Q: What chemical problem does this site pose?

A: The target, a DUF6471 domain-containing protein from Pseudomonadota, presents a mostly helical surface where arginines and lysines mingle with acidic and hydrophobic side chains. A binder has to cover the greasy parts without stranding the charges. All structures and binding effects here are computed predictions, not laboratory measurements.

Q: The binder is an antibody Fv, numbered sequentially along each chain.

The target is: MDWNKEARRVLRFEMKIREIGYKELLKRLNSIDVTNETERSIASKVSRGTFSAAFFLQCMRAMGVSALDVSGDPVTSVKKNE

The starting design is: VH: EVQLQESGPSLVKPSQTLSLTCSVTGDSVTDSDWSWIRKFPGNKLEYMGYISYLGDTYYHPSLKSRISITRDTSKNQYYLQLNSVTTEDTATYYCARGNLDYWGQGTSVTVSS VL: DIVLTQSPATLSVTPGDSVSLSCRASQSIRMLLHWYQQKSHESPRLLIKYANRLESGIPSRFSGSGSGTDFTLSINSVETEDFGMYFCQQSEGDIYTFGGGTKLEIK

The two are predicted to dock like this:
Amino acid sequence: MDWNKEARRVLRFEMKIREIGYKELLKRLNSIDVTNETERSIASKVSRGTFSAAFFLQCMRAMGVSALDVSGDPVTSVKKNE
Amino acid sequence: EVQLQESGPSLVKPSQTLSLTCSVTGDSVTDSDWSWIRKFPGNKLEYMGYISYLGDTYYHPSLKSRISITRDTSKNQYYLQLNSVTTEDTATYYCARGNLDYWGQGTSVTVSS
Amino acid sequence: DIVLTQSPATLSVTPGDSVSLSCRASQSIRMLLHWYQQKSHESPRLLIKYANRLESGIPSRFSGSGSGTDFTLSINSVETEDFGMYFCQQSEGDIYTFGGGTKLEIK
């Protein structure tokens, strides 16, 4: 299992269903005083899936995500494709 | 309103390179992601790949060795290049905005001797 | 690739009938499934995004449901303008895939 890919999928899912791109995510991060990012830096961190837990929590707060289900299908779905 | 228009040759010989242009109005090629899709005879759709608004490219694995998607921000255009074509590449080619909400009208390409 | 299987391949109906079209994914795509209509000599038109969100300008007789691997597009009281091809498409991966399509035709 590639846990970096899974981390990317979890963060990307919350972005996709809210239709929040990196430009809007940057705006929301800035609004909660996370000001050390650019569109490129966010895209790079999310793409690699190696972002810190702190960065992840900042993104969840900025998007208004109040709960995550980490027991879901994404890990199982990757195994089924193999 | 966003509009996309494909242009390029309708006939390409086997082993040559297919080159298509998508002209975009109503949006900037640097503000959205941009895709190429093709529809084969028999109504099968294949997503070929996209170029992100940041300029990164993502390609269908089966095409990765032969496909290139690029853009020219000064002309507000993006491009498909498909190398070493065969008759199996005969299809209608569409350009589309990355979330596939706006599509071009399509251009028919035949690969034949 | 995530394979999307649409059924039936062809659905023959009379205007006024209500119909359901099926799309099944080879693995869970959660709700990252989208529906398109393509009429003869036209480009595809987005109808439903994220399984159940009706795109702006699409008549309310269209609706979508499902999550995970099984998805349905429903058309209440088919109108003559609705005949054509219907495709599902997934956006779980970076590279999208489409179903093989369902042809909705007049009986």

What happens with heavy-chain Y53->W in CDR-H2 plus light-chain K49->R in the framework?

A: The modelled interaction gets much weaker. Y53 grazes target Y22, K23 and E39, while K49 forms a salt bridge with target E19. Both replacements add bulk, but the variant has no reliable pose to reveal the cause.

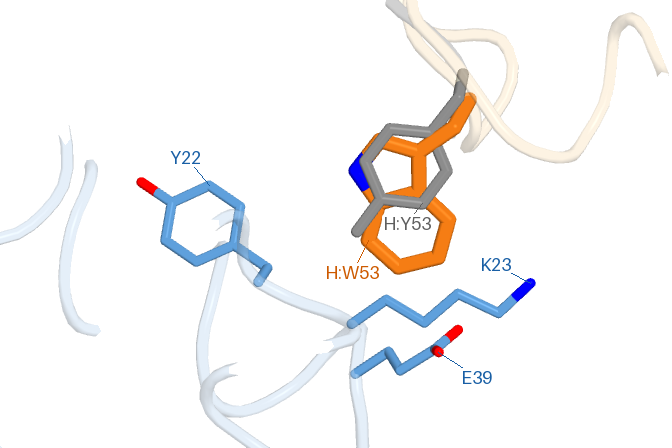
Heavy-chain Y53->W beside target Y22, K23 and E39, with the old side chain gray, the new one orange and target residues blue. Only one of the repeated predictions is pictured each time, with dashes for its possible hydrogen bonds; the discussion ignores those that don't recur across predictions.

Q: And heavy-chain Y53->F with light-chain Y50->K in CDR-L2?

A: This gives a far weaker modelled interaction, with no dependable pose. Y50 lies against target K16 and E19 and hydrogen-bonds to the K16 backbone. Lysine may put an unwelcome positive charge beside K16, though either replacement could be responsible.

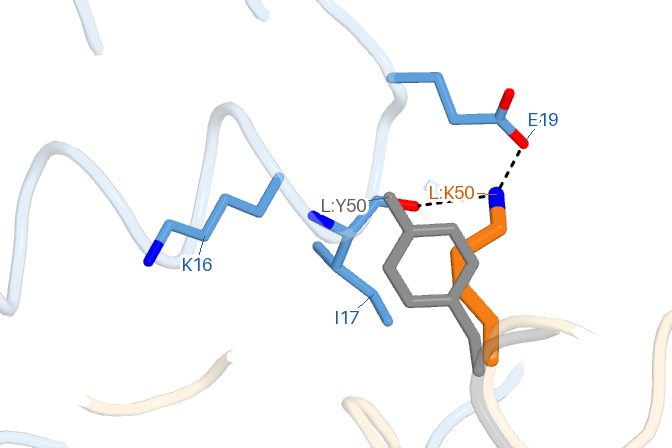
Light-chain Y50->K with target K16, I17 and E19.

Q: What about light-chain R30->Q in CDR-L1 with light-chain Y50->T?

A: The modelled interaction weakens. Q30 removes a like-charge pairing with target R9 and rests on R9 and F13. However, the short T50 loses tyrosine's contacts and the pose shifts, which plausibly outweighs any relief.

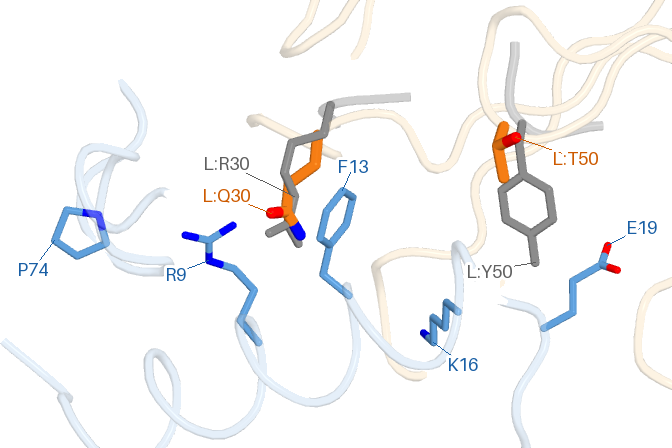
Light-chain R30->Q and Y50->T with target R9, F13, K16, E19 and P74.

Q: How do light-chain R53->H in CDR-L2 and D94->E in CDR-L3 fare?

A: They leave the modelled interaction weaker. E94 preserves the salt bridge to target R8, but H53 loses arginine's hydrogen bond to the target I17 backbone, and the pose moves. Histidine may lack the reach.

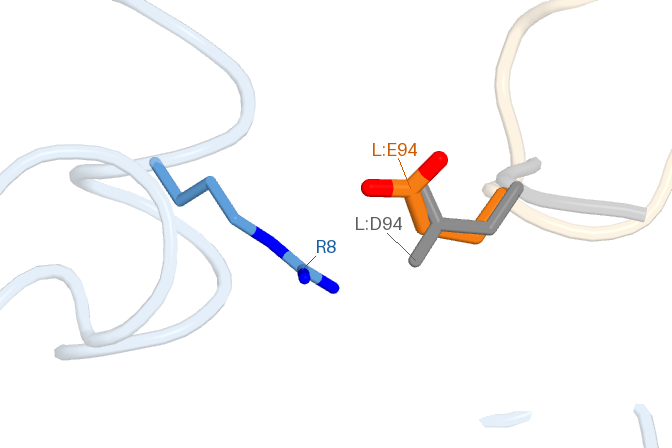
Light-chain D94->E with target R8.

Q: What comes of light-chain R30->F and K49->N?

A: A large drop in the modelled interaction follows, and the pose is uncertain. Phenylalanine could in principle suit target F13, but neutral asparagine cannot keep the salt bridge to target E19. That loss is a possible cause.

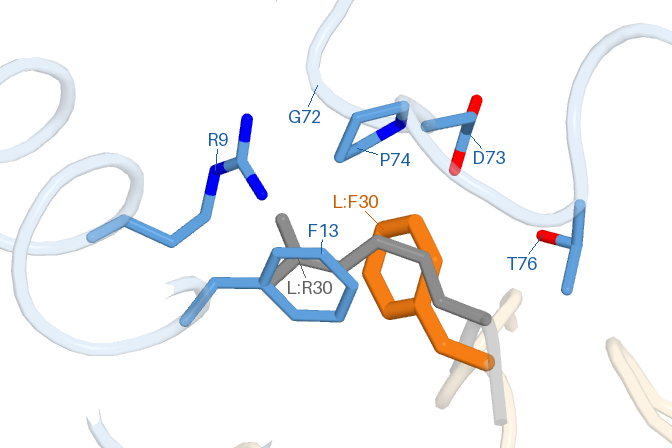
Light-chain R30->F with target R9, F13 and residues around P74.

Q: And heavy-chain D56->E in CDR-H2 with light-chain R53->L?

A: The modelled interaction becomes much weaker, with no trustworthy pose. Glutamate lengthens the acid that pairs with target R40, while leucine's side chain cannot hydrogen-bond to the target I17 backbone. Their effects cannot be separated.

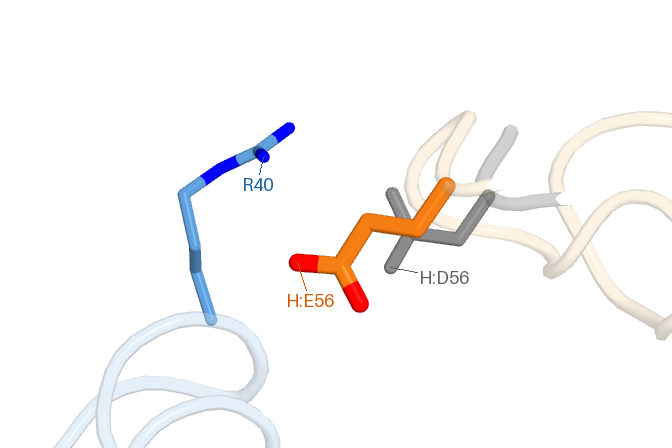
Heavy-chain D56->E with target R40.

Q: What does light-chain G93->E in CDR-L3 do?

A: The modelled interaction gets stronger, making this the running best. G93 only brushes target K16, and E93 has no lasting contact, so direct contacts do not explain the gain. The pose shifts, and heavy-chain Y53 gains a hydrogen bond to the target K23 backbone. Extra negative charge may suit this basic surface.

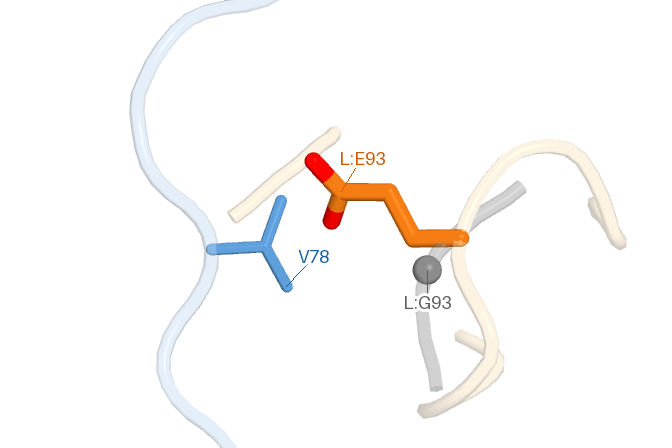
Light-chain G93->E with target V78.

Q: And heavy-chain Y58->E in CDR-H2?

A: The modelled interaction is about unchanged. Neither side chain touches the target consistently, and a new salt bridge between light-chain D94 and target K16 brings no clear benefit. The running best keeps Y58.

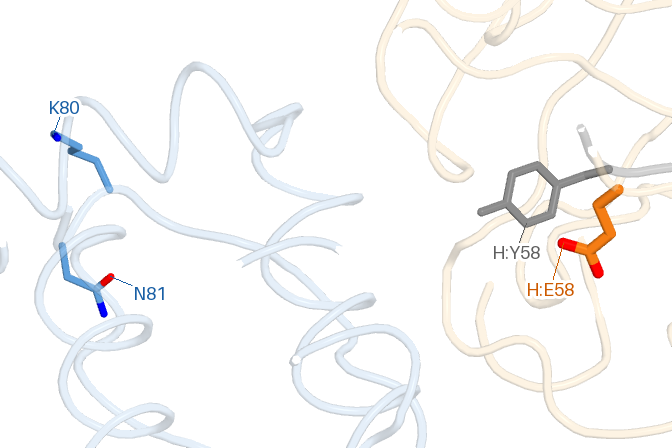
Heavy-chain Y58->E with target K80 and N81.

Q: What about heavy-chain Y58->R with light-chain L32->K in CDR-L1?

A: The modelled interaction weakens sharply, leaving no reliable pose. L32 nestles against target F13 and K16, so lysine would bring charge into a hydrophobic contact beside another lysine. That seems the likelier problem, although R58 also adds positive charge.

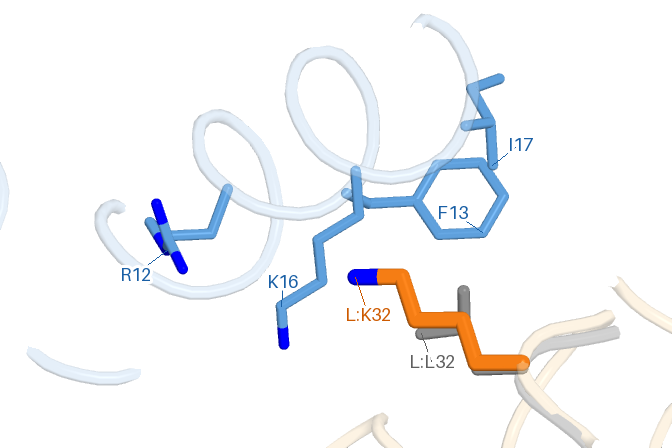
Light-chain L32->K, laid onto the earlier design's pose, with target R12, F13, K16 and I17.

Q: How do light-chain M31->L in CDR-L1 and Y50->F fare?

A: Together they strengthen the modelled interaction, and both join the running best. M31 touches target F13, whereas L31 here meets I17 and V75. F50 gives up the hydrogen bond to the target K16 backbone but still covers K16, I17 and E19. A better hydrophobic fit may explain the pair's gain.

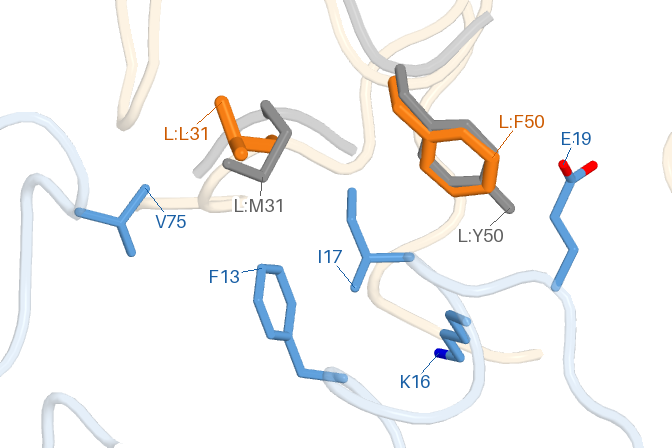
Light-chain Y50->F and M31->L with target F13, K16, I17, E19 and V75.

Q: And light-chain R30->L?

A: The modelled interaction holds level, so R30 stays. Leucine sits against target R9, F13 and P74 and removes the like charge near R9. Arginine's hydrogen bond to the R9 backbone disappears, as does heavy-chain Y53's to target K23, so gains and losses may cancel.

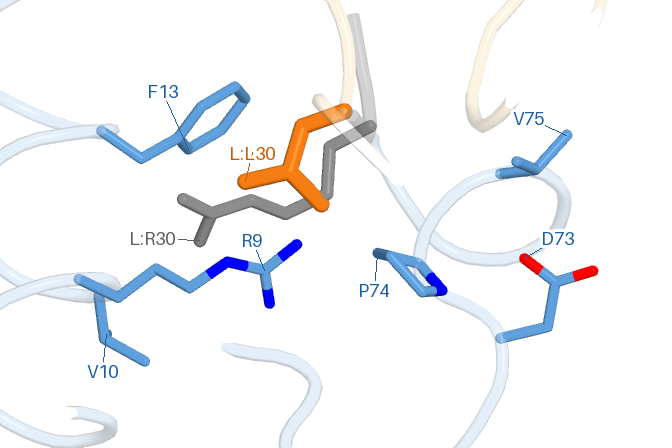
Light-chain R30->L with target R9, F13, P74 and V75.

Q: What follows from heavy-chain Y53->D with light-chain R30->Y?

A: A stronger modelled interaction results, and the running best takes both. Y30 lies against target R9 and F13 and hydrogen-bonds to R9 without repelling it. D53 loses tyrosine's contacts and sits near the like charge of target E39, but the heavy-chain T30 backbone now hydrogen-bonds to target K23 in its stead. Light-chain E92 loses its salt bridge to R9. Neither replacement can take sole credit.

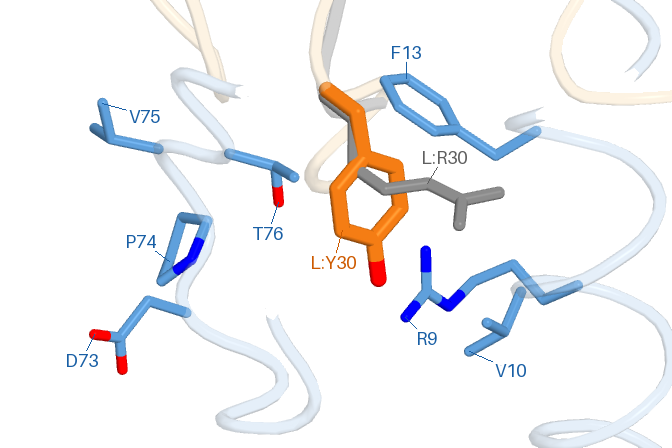
Light-chain R30->Y with target R9, F13 and residues around P74.

Q: What about heavy-chain D53->Y with light-chain F50->Y?

A: Restoring these tyrosines makes the modelled interaction weaker. Y53 touches target E39, and Y50 regains its hydrogen bond to the target K16 backbone. Yet heavy-chain T30 loses its bond to K23, while heavy-chain L54 and light-chain K49 stop packing against E39 and E19, respectively. The larger side chains may unsettle their neighbours.

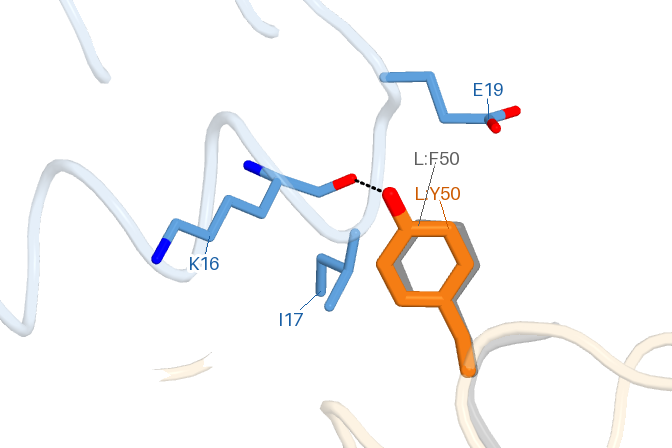
Light-chain F50->Y with target K16, I17 and E19.

Q: And heavy-chain L54->W in CDR-H2 with light-chain F50->L?

A: Little changes in the modelled interaction, and neither is kept. W54 extends leucine's coverage of target E39 and R40 to Y22 and A43, and light-chain R53 and D94 gain salt bridges to E19 and K16. Perhaps offsetting this, L50 loses contact with target K16, and light-chain L31 with F13.

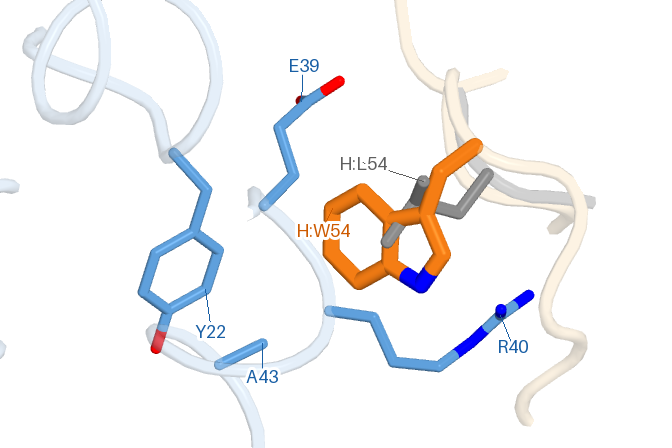
Heavy-chain L54->W with target Y22, E39, R40 and A43.

Q: What does light-chain Y30->H do?

A: The modelled interaction stays much the same. Histidine reproduces tyrosine's hydrogen bond to target R9 and its packing against R9 and F13, suggesting that either polar ring serves. The running best keeps Y30.

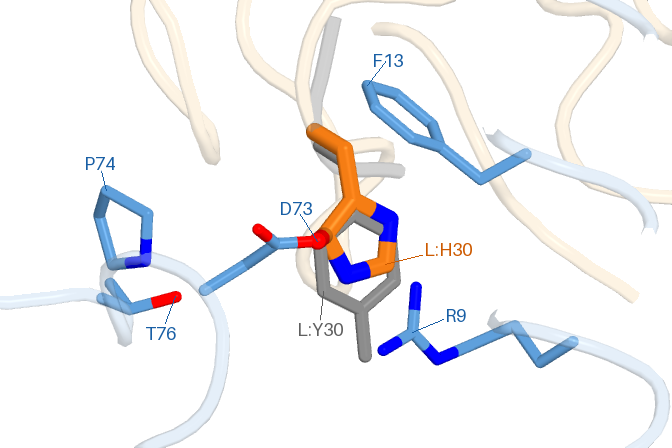
Light-chain Y30->H with target R9, F13, D73, P74 and T76.

Q: Which design is best overall?

A: It carries heavy-chain Y53->D and light-chain R30->Y, M31->L, Y50->F and G93->E. Its modelled interaction is far stronger than the starting design's, and its interface is predicted with confidence.

Its sequence is: VH: EVQLQESGPSLVKPSQTLSLTCSVTGDSVTDSDWSWIRKFPGNKLEYMGYISDLGDTYYHPSLKSRISITRDTSKNQYYLQLNSVTTEDTATYYCARGNLDYWGQGTSVTVSS VL: DIVLTQSPATLSVTPGDSVSLSCRASQSIYLLLHWYQQKSHESPRLLIKFANRLESGIPSRFSGSGSGTDFTLSINSVETEDFGMYFCQQSEEDIYTFGGGTKLEIK

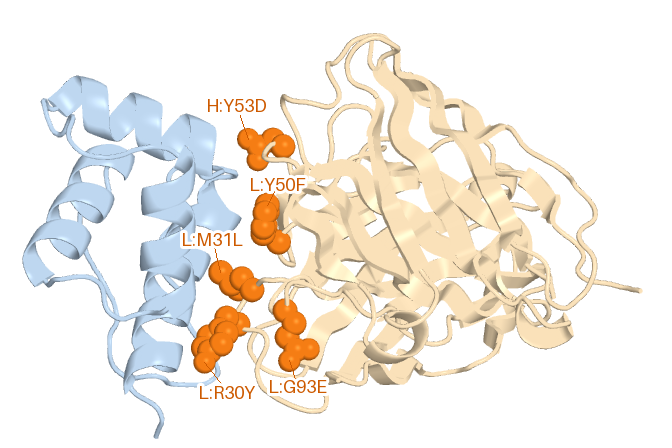
The final complex, with the target pale blue, the binder pale orange and side chains that differ from the start as orange spheres.

Q: What does this target want from a binder?

A: The predictions favor hydrophobic cover for target F13, K16 and I17, supplied by light-chain L31, L32 and F50, with tyrosine or histidine at light-chain 30 meeting R9. The backbones of light-chain S91 and E92 hydrogen-bond to K16, and light-chain R53 reaches the I17 backbone.

Around that core, they favor complementary charges: light-chain D94 for target R8 and R12, light-chain K49 for E19, heavy-chain D31 for K23, and heavy-chain D56 for R40, with heavy-chain L54 covering E39 and R40. Glutamate at light-chain 93 helps without steady contact, and aspartate at heavy-chain 53 is accommodated despite nearby E39.

They argue against lysine at light-chain 32 or 50, threonine at light-chain 50, and replacing light-chain K49 or R53, although all of those warnings rest on paired replacements.